The target is Cse2/CasB, a type I-E CRISPR-associated protein from Synergistes jonesii, and the binder is a 73-residue minibinder. All structures and binding outcomes here are computed, not measured.

Target sequence: MMESGNKSYELLRKTPDNVSRAVLKRCAGRHMSECTRALGAYYSIKPADVKPWQEERHFLSATLSCLWKDDERGVVHPLEECLRLVKGDCDGGGGLDRRFMALLDAAWSDDDDFFAPKLARLVRLVRSKALGYSPDFGQLYRDLCAWDSDGKYVQKRWARTYFSDNSEEKDTEKSGHSEEEEK

Starting binder: NYQEEFPEEDRPFFDEDFFEDIEELETPEDFEYFLDVFFPLISGGRRTRRTRRRQRRMRRTLRRIWRRRLRRR

Folding the sequences together gives this model.
Amino acid sequence: MMESGNKSYELLRKTPDNVSRAVLKRCAGRHMSECTRALGAYYSIKPADVKPWQEERHFLSATLSCLWKDDERGVVHPLEECLRLVKGDCDGGGGLDRRFMALLDAAWSDDDDFFAPKLARLVRLVRSKALGYSPDFGQLYRDLCAWDSDGKYVQKRWARTYFSDNSEEKDTEKSGHSEEEEK
Amino acid sequence: NYQEEFPEEDRPFFDEDFFEDIEELETPEDFEYFLDVFFPLISGGRRTRRTRRRQRRMRRTLRRIWRRRLRRR
Repeated sequence: MMESGNKSYELLRKTPDNVSRAVLKRCAGRHMSECTRALGAYYSIKPADVKPWQEERHFLSATLSCLWKDDERGVVHPLEECLRLVKGDCDGGGGLDRRFMALLDAAWSDDDDFFAPKLARLVRLVRSKALGYSPDFGQLYRDLCAWDSDGKYVQKRWARTYFSDNSEEKDTEKSGHSEEEEK
Repeated sequence: NYQEEFPEEDRPFFDEDFFEDIEELETPEDFEYFLDVFFPLISGGRRTRRTRRRQRRMRRTLRRIWRRRLRRR
């Protein structure tokens, strides 16, 4: 039996000491070029298998992961699942839907899309609302690496999960509404 | 309460979460590193003296708060 929350975070990055966590937490949502004085803390927690061309996406995921202390992580879910669960706690939810879609429409590589601030705003919402769970930042890092793929398969998967409002109720009727009607 | 030691324009930046984070800094070396990252005292000709003075005041206030916390433990 593995501690699921701790393993996910530790697979992403080494465990920071207290000062490194405090420093990296304050960098969350920024690019490395905006946090040059914090790079010592970042490189102290970067795994050897993260290559230089992967560092910006890794830095964003790792700094956001520092918003949770070890004992606050709870059960770890993909970020889009965390956002779906948080939506259930937000009255209305329409503002969250708009912010989520704005992130999905943003390209990582286009500075004018402000991807990192948009992501950080959503992660901070999870931090403020979620009780007993936190995002899988290892999965987030992998998704960021594939974010600009031509097929947008990551964004489609996130949308499928986030907009899945179907309850876990047992449905005695077939819920697959296939388009059987020919013509 | 600690926010009251800062000018009103800076108080939103020094929320309770900020002070919880610095309370975890147990050594002067860690605290000074944290200050150097976010409140650097940059010398040189491109910054005004007013900017450096503002940073010095802010660092002094934060040191006073941090040391006060240590004594009460």

The site is mostly helical. Target residues Val19, Ala22, Val23, Ala38 and Ala41 offer a nonpolar surface, accompanied by polar Asn18 and basic Arg21, Lys25, Arg26, Arg30, Arg37 and Lys69. Each mutant is compared with the parent sequence, meaning the best binder so far.

F18E/Y33R changes binder Phe18, which packs against target Arg26, and Tyr33, which touches target Val19 and Val23 and hydrogen-bonds to the Ala41 backbone. Put simply, the mutant is predicted to bind less tightly. It has no reliable docking position, perhaps because charged side chains replace aromatic packing.

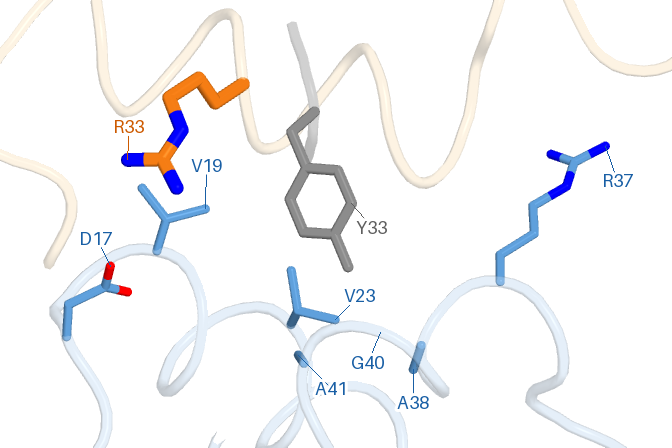
Y33R (old side chain gray, new orange) is shown with target residues in blue, including Val19, Val23 and Ala41. Here and below, any dashes link polar atoms that lie close in one sampled model; a bond that most other predictions lack is treated as absent in the text.

D17E/V37I alters binder Asp17, salt-bridged to target Lys25, and Val37, which contacts target Val23, Arg37 and Ala38. Mutant and parent sequence are predicted to bind about equally. Ile37 keeps the valine's contacts, while Glu17 holds target Lys25 and reaches Arg124. Lost contacts with target Arg21 and Asn18 may offset that addition, and the parent sequence stays.

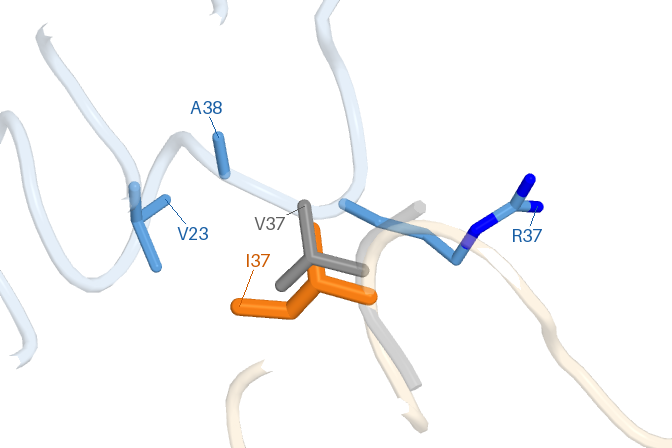
V37I is shown with target Val23, Arg37 and Ala38.

D21E/Y33L changes binder Asp21, which pairs with target Arg21, Lys25 and Arg26, along with Tyr33 on the nonpolar surface. Predicted binding trails that of the parent sequence by a wide margin. The model cannot place the mutant with confidence. Glutamate may be too long for the basic cluster, and leucine lacks tyrosine's ring and hydroxyl.

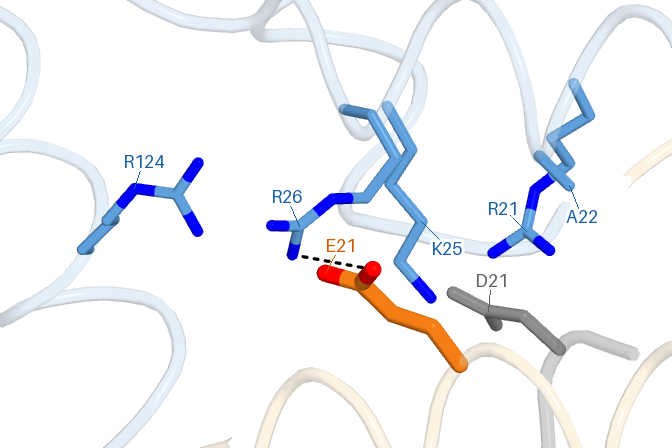
D21E is shown with target Arg21, Lys25 and Arg26.

F34L/V37D replaces binder Phe34, resting on target Ala22, and Val37, beside target Val23 and Ala38. The pair is likely a setback for predicted binding. No dependable complex emerges, possibly because leucine fills less space and aspartate brings charge to a nonpolar contact.

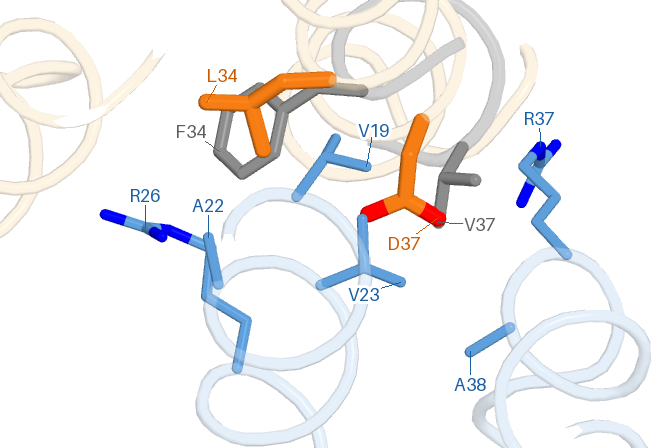
F34L/V37D is shown with target Ala22, Val23, Arg37 and Ala38.

F34P/F38K changes the same Phe34 and binder Phe38, which lies against target Val23 and Arg26. The prediction marks this as a much worse binder. Its placement is unresolved; proline could disrupt the binder's third helix, and lysine would face a positive arginine.

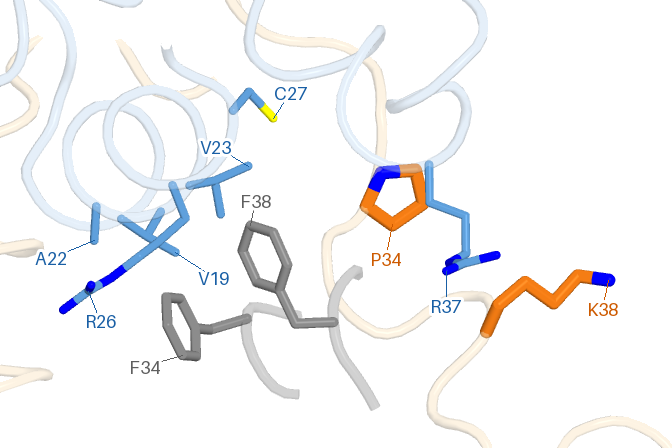
F34P/F38K, overlaid on the parent's pose, is shown with target Ala22, Val23 and Arg26.

E24N/Y33D alters binder Glu24, which contacts target Asn18 and pairs with Lys69, and Tyr33, which covers target Val19 and Val23. By the model's reckoning, the mutant binds more weakly than the parent sequence. Its contacts are uncertain, but asparagine cannot form a salt bridge and aspartate seems ill suited to the valines.

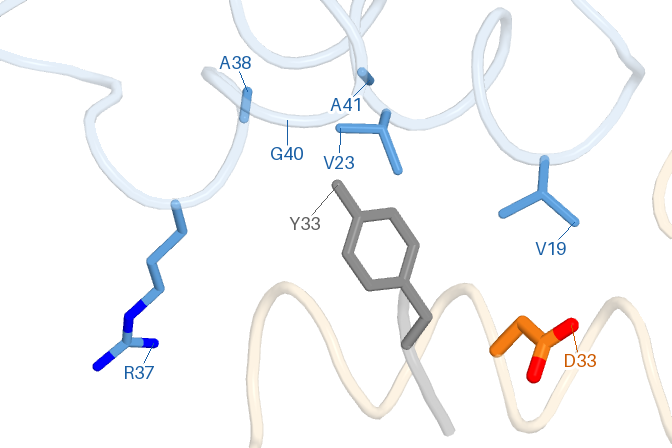
Y33D is shown with target Val19, Val23 and Ala41.

D30W/P40E changes binder Asp30 and Pro40, which touch target Val19 and Arg37, respectively. The changes are predicted to loosen binding greatly. No consistent arrangement is found. Tryptophan may be too bulky, or any attraction of glutamate to the arginine may not replace proline's packing.

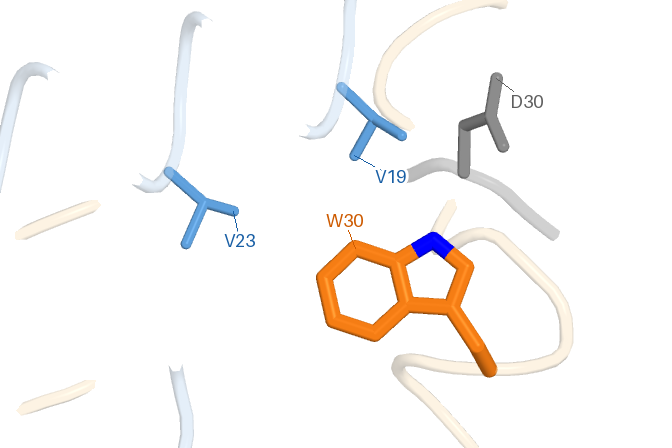
D30W, overlaid on the parent's pose, is shown with target Val19 and Val23.

L25M/F38K replaces binder Leu25, a loop residue against target Val19, and Phe38, next to target Val23 and Arg26. Of mutant and parent sequence, the mutant is predicted to bind far more weakly. It lacks a credible docked structure. Both mutants with Lys38 fare badly, which suggests an unfavorable charge, though neither isolates it.

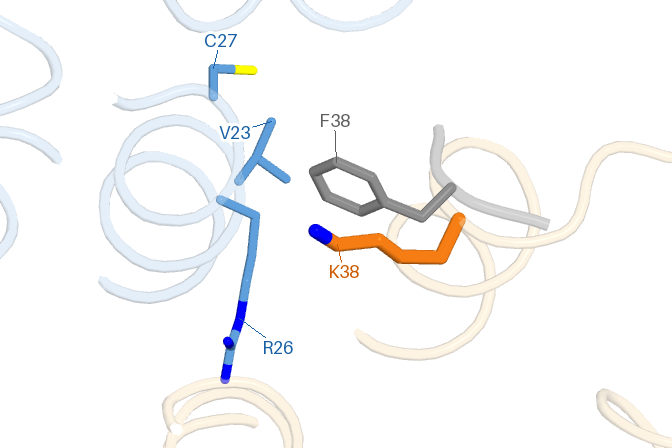
F38K, overlaid on the parent's pose, is shown with target Val23, Arg26 and Cys27.

D17E/L25V changes the binder residues touching target Lys25 and Val19, respectively. Computed binding falls short of that of the parent sequence, and the docking is uncertain. Because Glu17 was tolerated alongside Ile37, suspicion falls on the shorter valine at position 25.

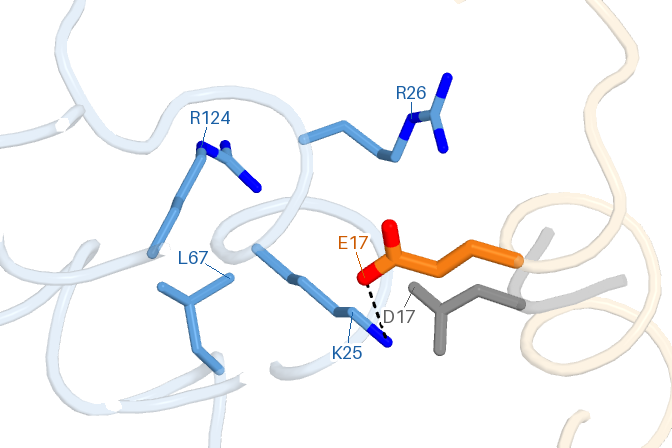
D17E is shown with target Lys25, Arg26 and Arg124.

E24D/P28E alters binder Glu24, the partner of target Asn18 and Lys69, and Pro28, which has no persistent target contact. The pair is likely a large improvement in predicted binding and becomes the parent sequence. Asp24 keeps the same contacts, and Glu28 makes no lasting ones. Elsewhere, binder Leu41 gains packing against target Arg26 and Arg30, and Tyr33 moves its hydrogen bond to the target Arg37 backbone. Binder Val37 loses its hydrogen bond, and Phe38 leaves target Val23. The third helix may sit more favorably, but neither change can be credited alone.

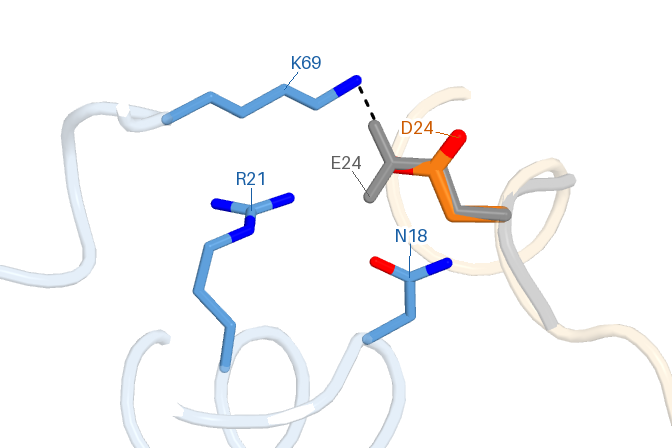
E24D is shown with target Asn18, Arg21 and Lys69.

D30Y/L41V changes binder Asp30, against target Val19, and Leu41, against target Arg26 and Arg30. The prediction points to a far poorer binder. Tyr30 still touches target Val19, but Val41 loses both arginines, probably for lack of reach. Binder Tyr33 and Asp36 also lose hydrogen bonds to target Arg37, although Phe38 gains packing on target Val23 and Cys27.

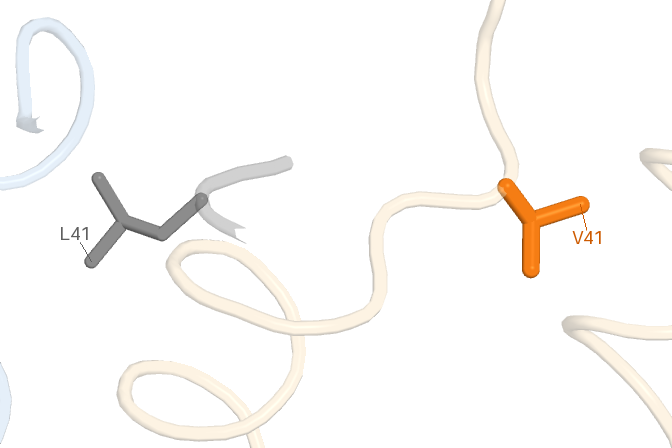
L41V is shown with the old binder overlaid on the new pose and no target residue near enough to draw.

D15W/L25I replaces binder Asp15, salt-bridged to target Arg26, and Leu25, beside target Val19. The model rates the mutant a much weaker binder than the parent sequence. Ile25 keeps its contact, whereas Trp15 has no stable partner. The missing salt bridge is a plausible cause, though isoleucine's different shape may contribute.

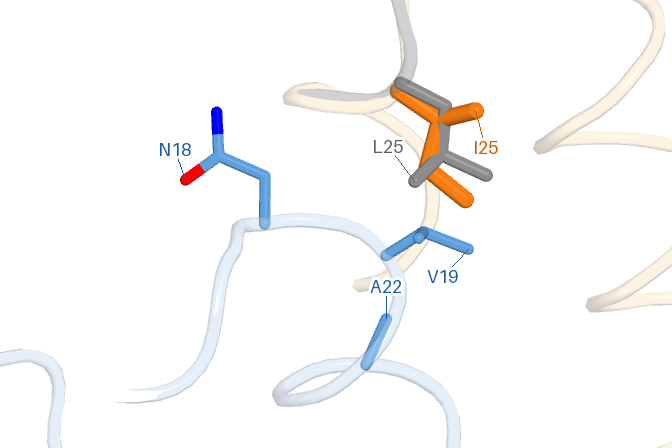
L25I is shown with target Asn18, Val19 and Ala22.

D30W/Y33I changes binder Asp30 and Tyr33, both against target Val19, with the tyrosine also touching Val23 and the Arg37 backbone. In short, the mutant is predicted to hold the target far less tightly. No trustworthy pose results. Tryptophan may crowd the interface, and isoleucine cannot supply the side-chain hydrogen bond.

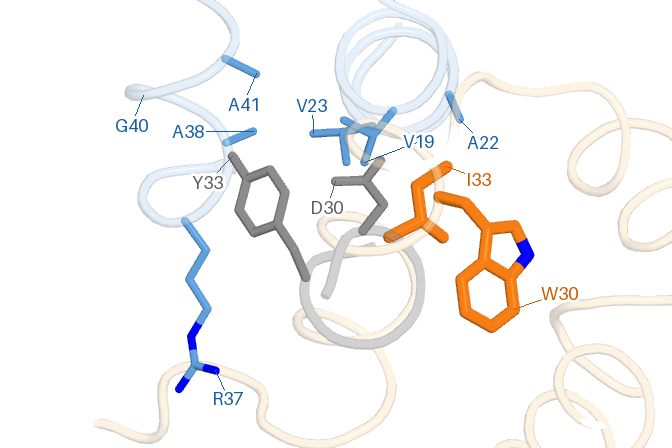
D30W/Y33I, overlaid on the parent's pose, is shown with target Val19, Val23 and Arg37.

D17E/D30I alters the binder aspartates that contact target Lys25 and Val19, respectively. Set against the parent sequence, the mutant is expected to bind much more weakly, and it cannot be placed reliably. Every replacement of Asp30 tried removes a negative charge and accompanies a large decline, so that charge may matter, although its packing contact does not explain why.

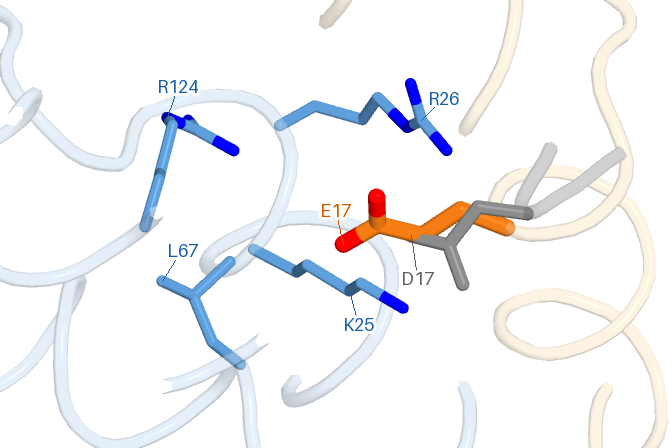
D17E, overlaid on the parent's pose, is shown with target Lys25, Arg26 and Arg124.

T51I/R69M changes two residues in the binder's fourth helix, neither in sustained contact with the target. Predicted binding surpasses that of the parent sequence, and both changes are carried forward. The new residues also stay off the interface, so contacts do not explain the gain. Better helix stability or less positive charge facing a basic site might contribute.

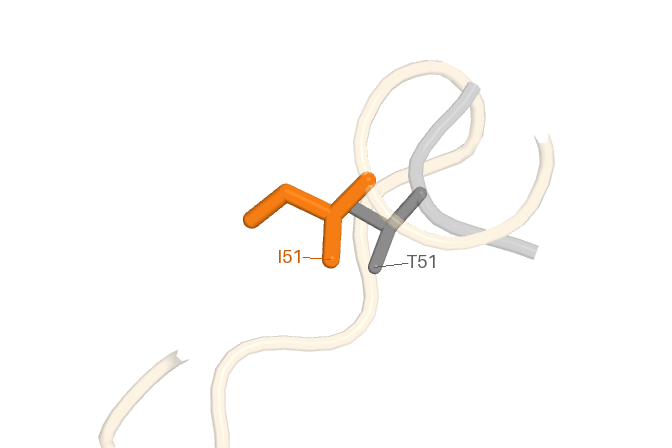
T51I is shown with no target residue near enough to draw.

F18Q/F34L replaces binder Phe18, against target Arg26, and Phe34, which now touches target Ala22, Val23 and Arg26. The pair is likely a major setback for predicted binding. The mutant finds no convincing position, perhaps because it loses aromatic rings that cover the arginine and the neighboring nonpolar surface.

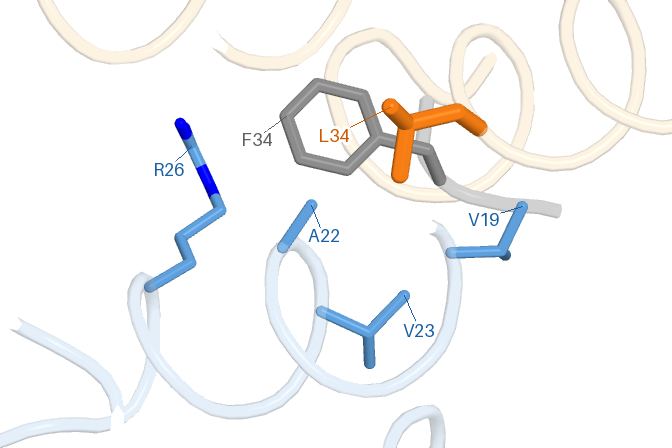
F34L is shown with target Val19, Ala22, Val23 and Arg26.

The best design overall is E24D/P28E/T51I/R69M, which is predicted to bind far better than the starting binder and has a confidently modelled interface.

Final binder: NYQEEFPEEDRPFFDEDFFEDIEDLETEEDFEYFLDVFFPLISGGRRTRRIRRRQRRMRRTLRRIWRRMLRRR

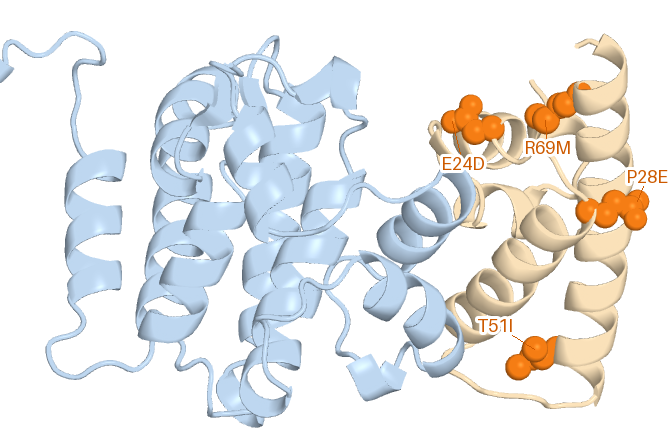
The final complex shows the target in pale blue, the binder in pale orange and the side chains that differ from the start as orange spheres.

For this target, the predictions favor nonpolar packing flanked by acidic side chains, although the paired changes leave individual contributions uncertain. On the binder, aromatic Phe18, Tyr33, Phe34 and Phe38 cover target Val19, Ala22, Val23 and Arg26, with the tyrosine adding a hydrogen bond. Binder Leu25 meets target Val19, valine or isoleucine fits position 37, Pro40 rests on target Arg37, and Leu41 reaches target Arg26 and Arg30. Aspartates at binder positions 15, 17, 21 and 24 pair with target Arg21, Lys25, Arg26 and Lys69. Glutamate appears tolerable at 17, and Asp30 is best retained.

The predictions argue against replacing the aromatic residues, shortening the leucines, removing interface acids, or putting charge or proline into the middle of the nonpolar face. Positions outside the interface also merit testing, since both predicted gains include changes there.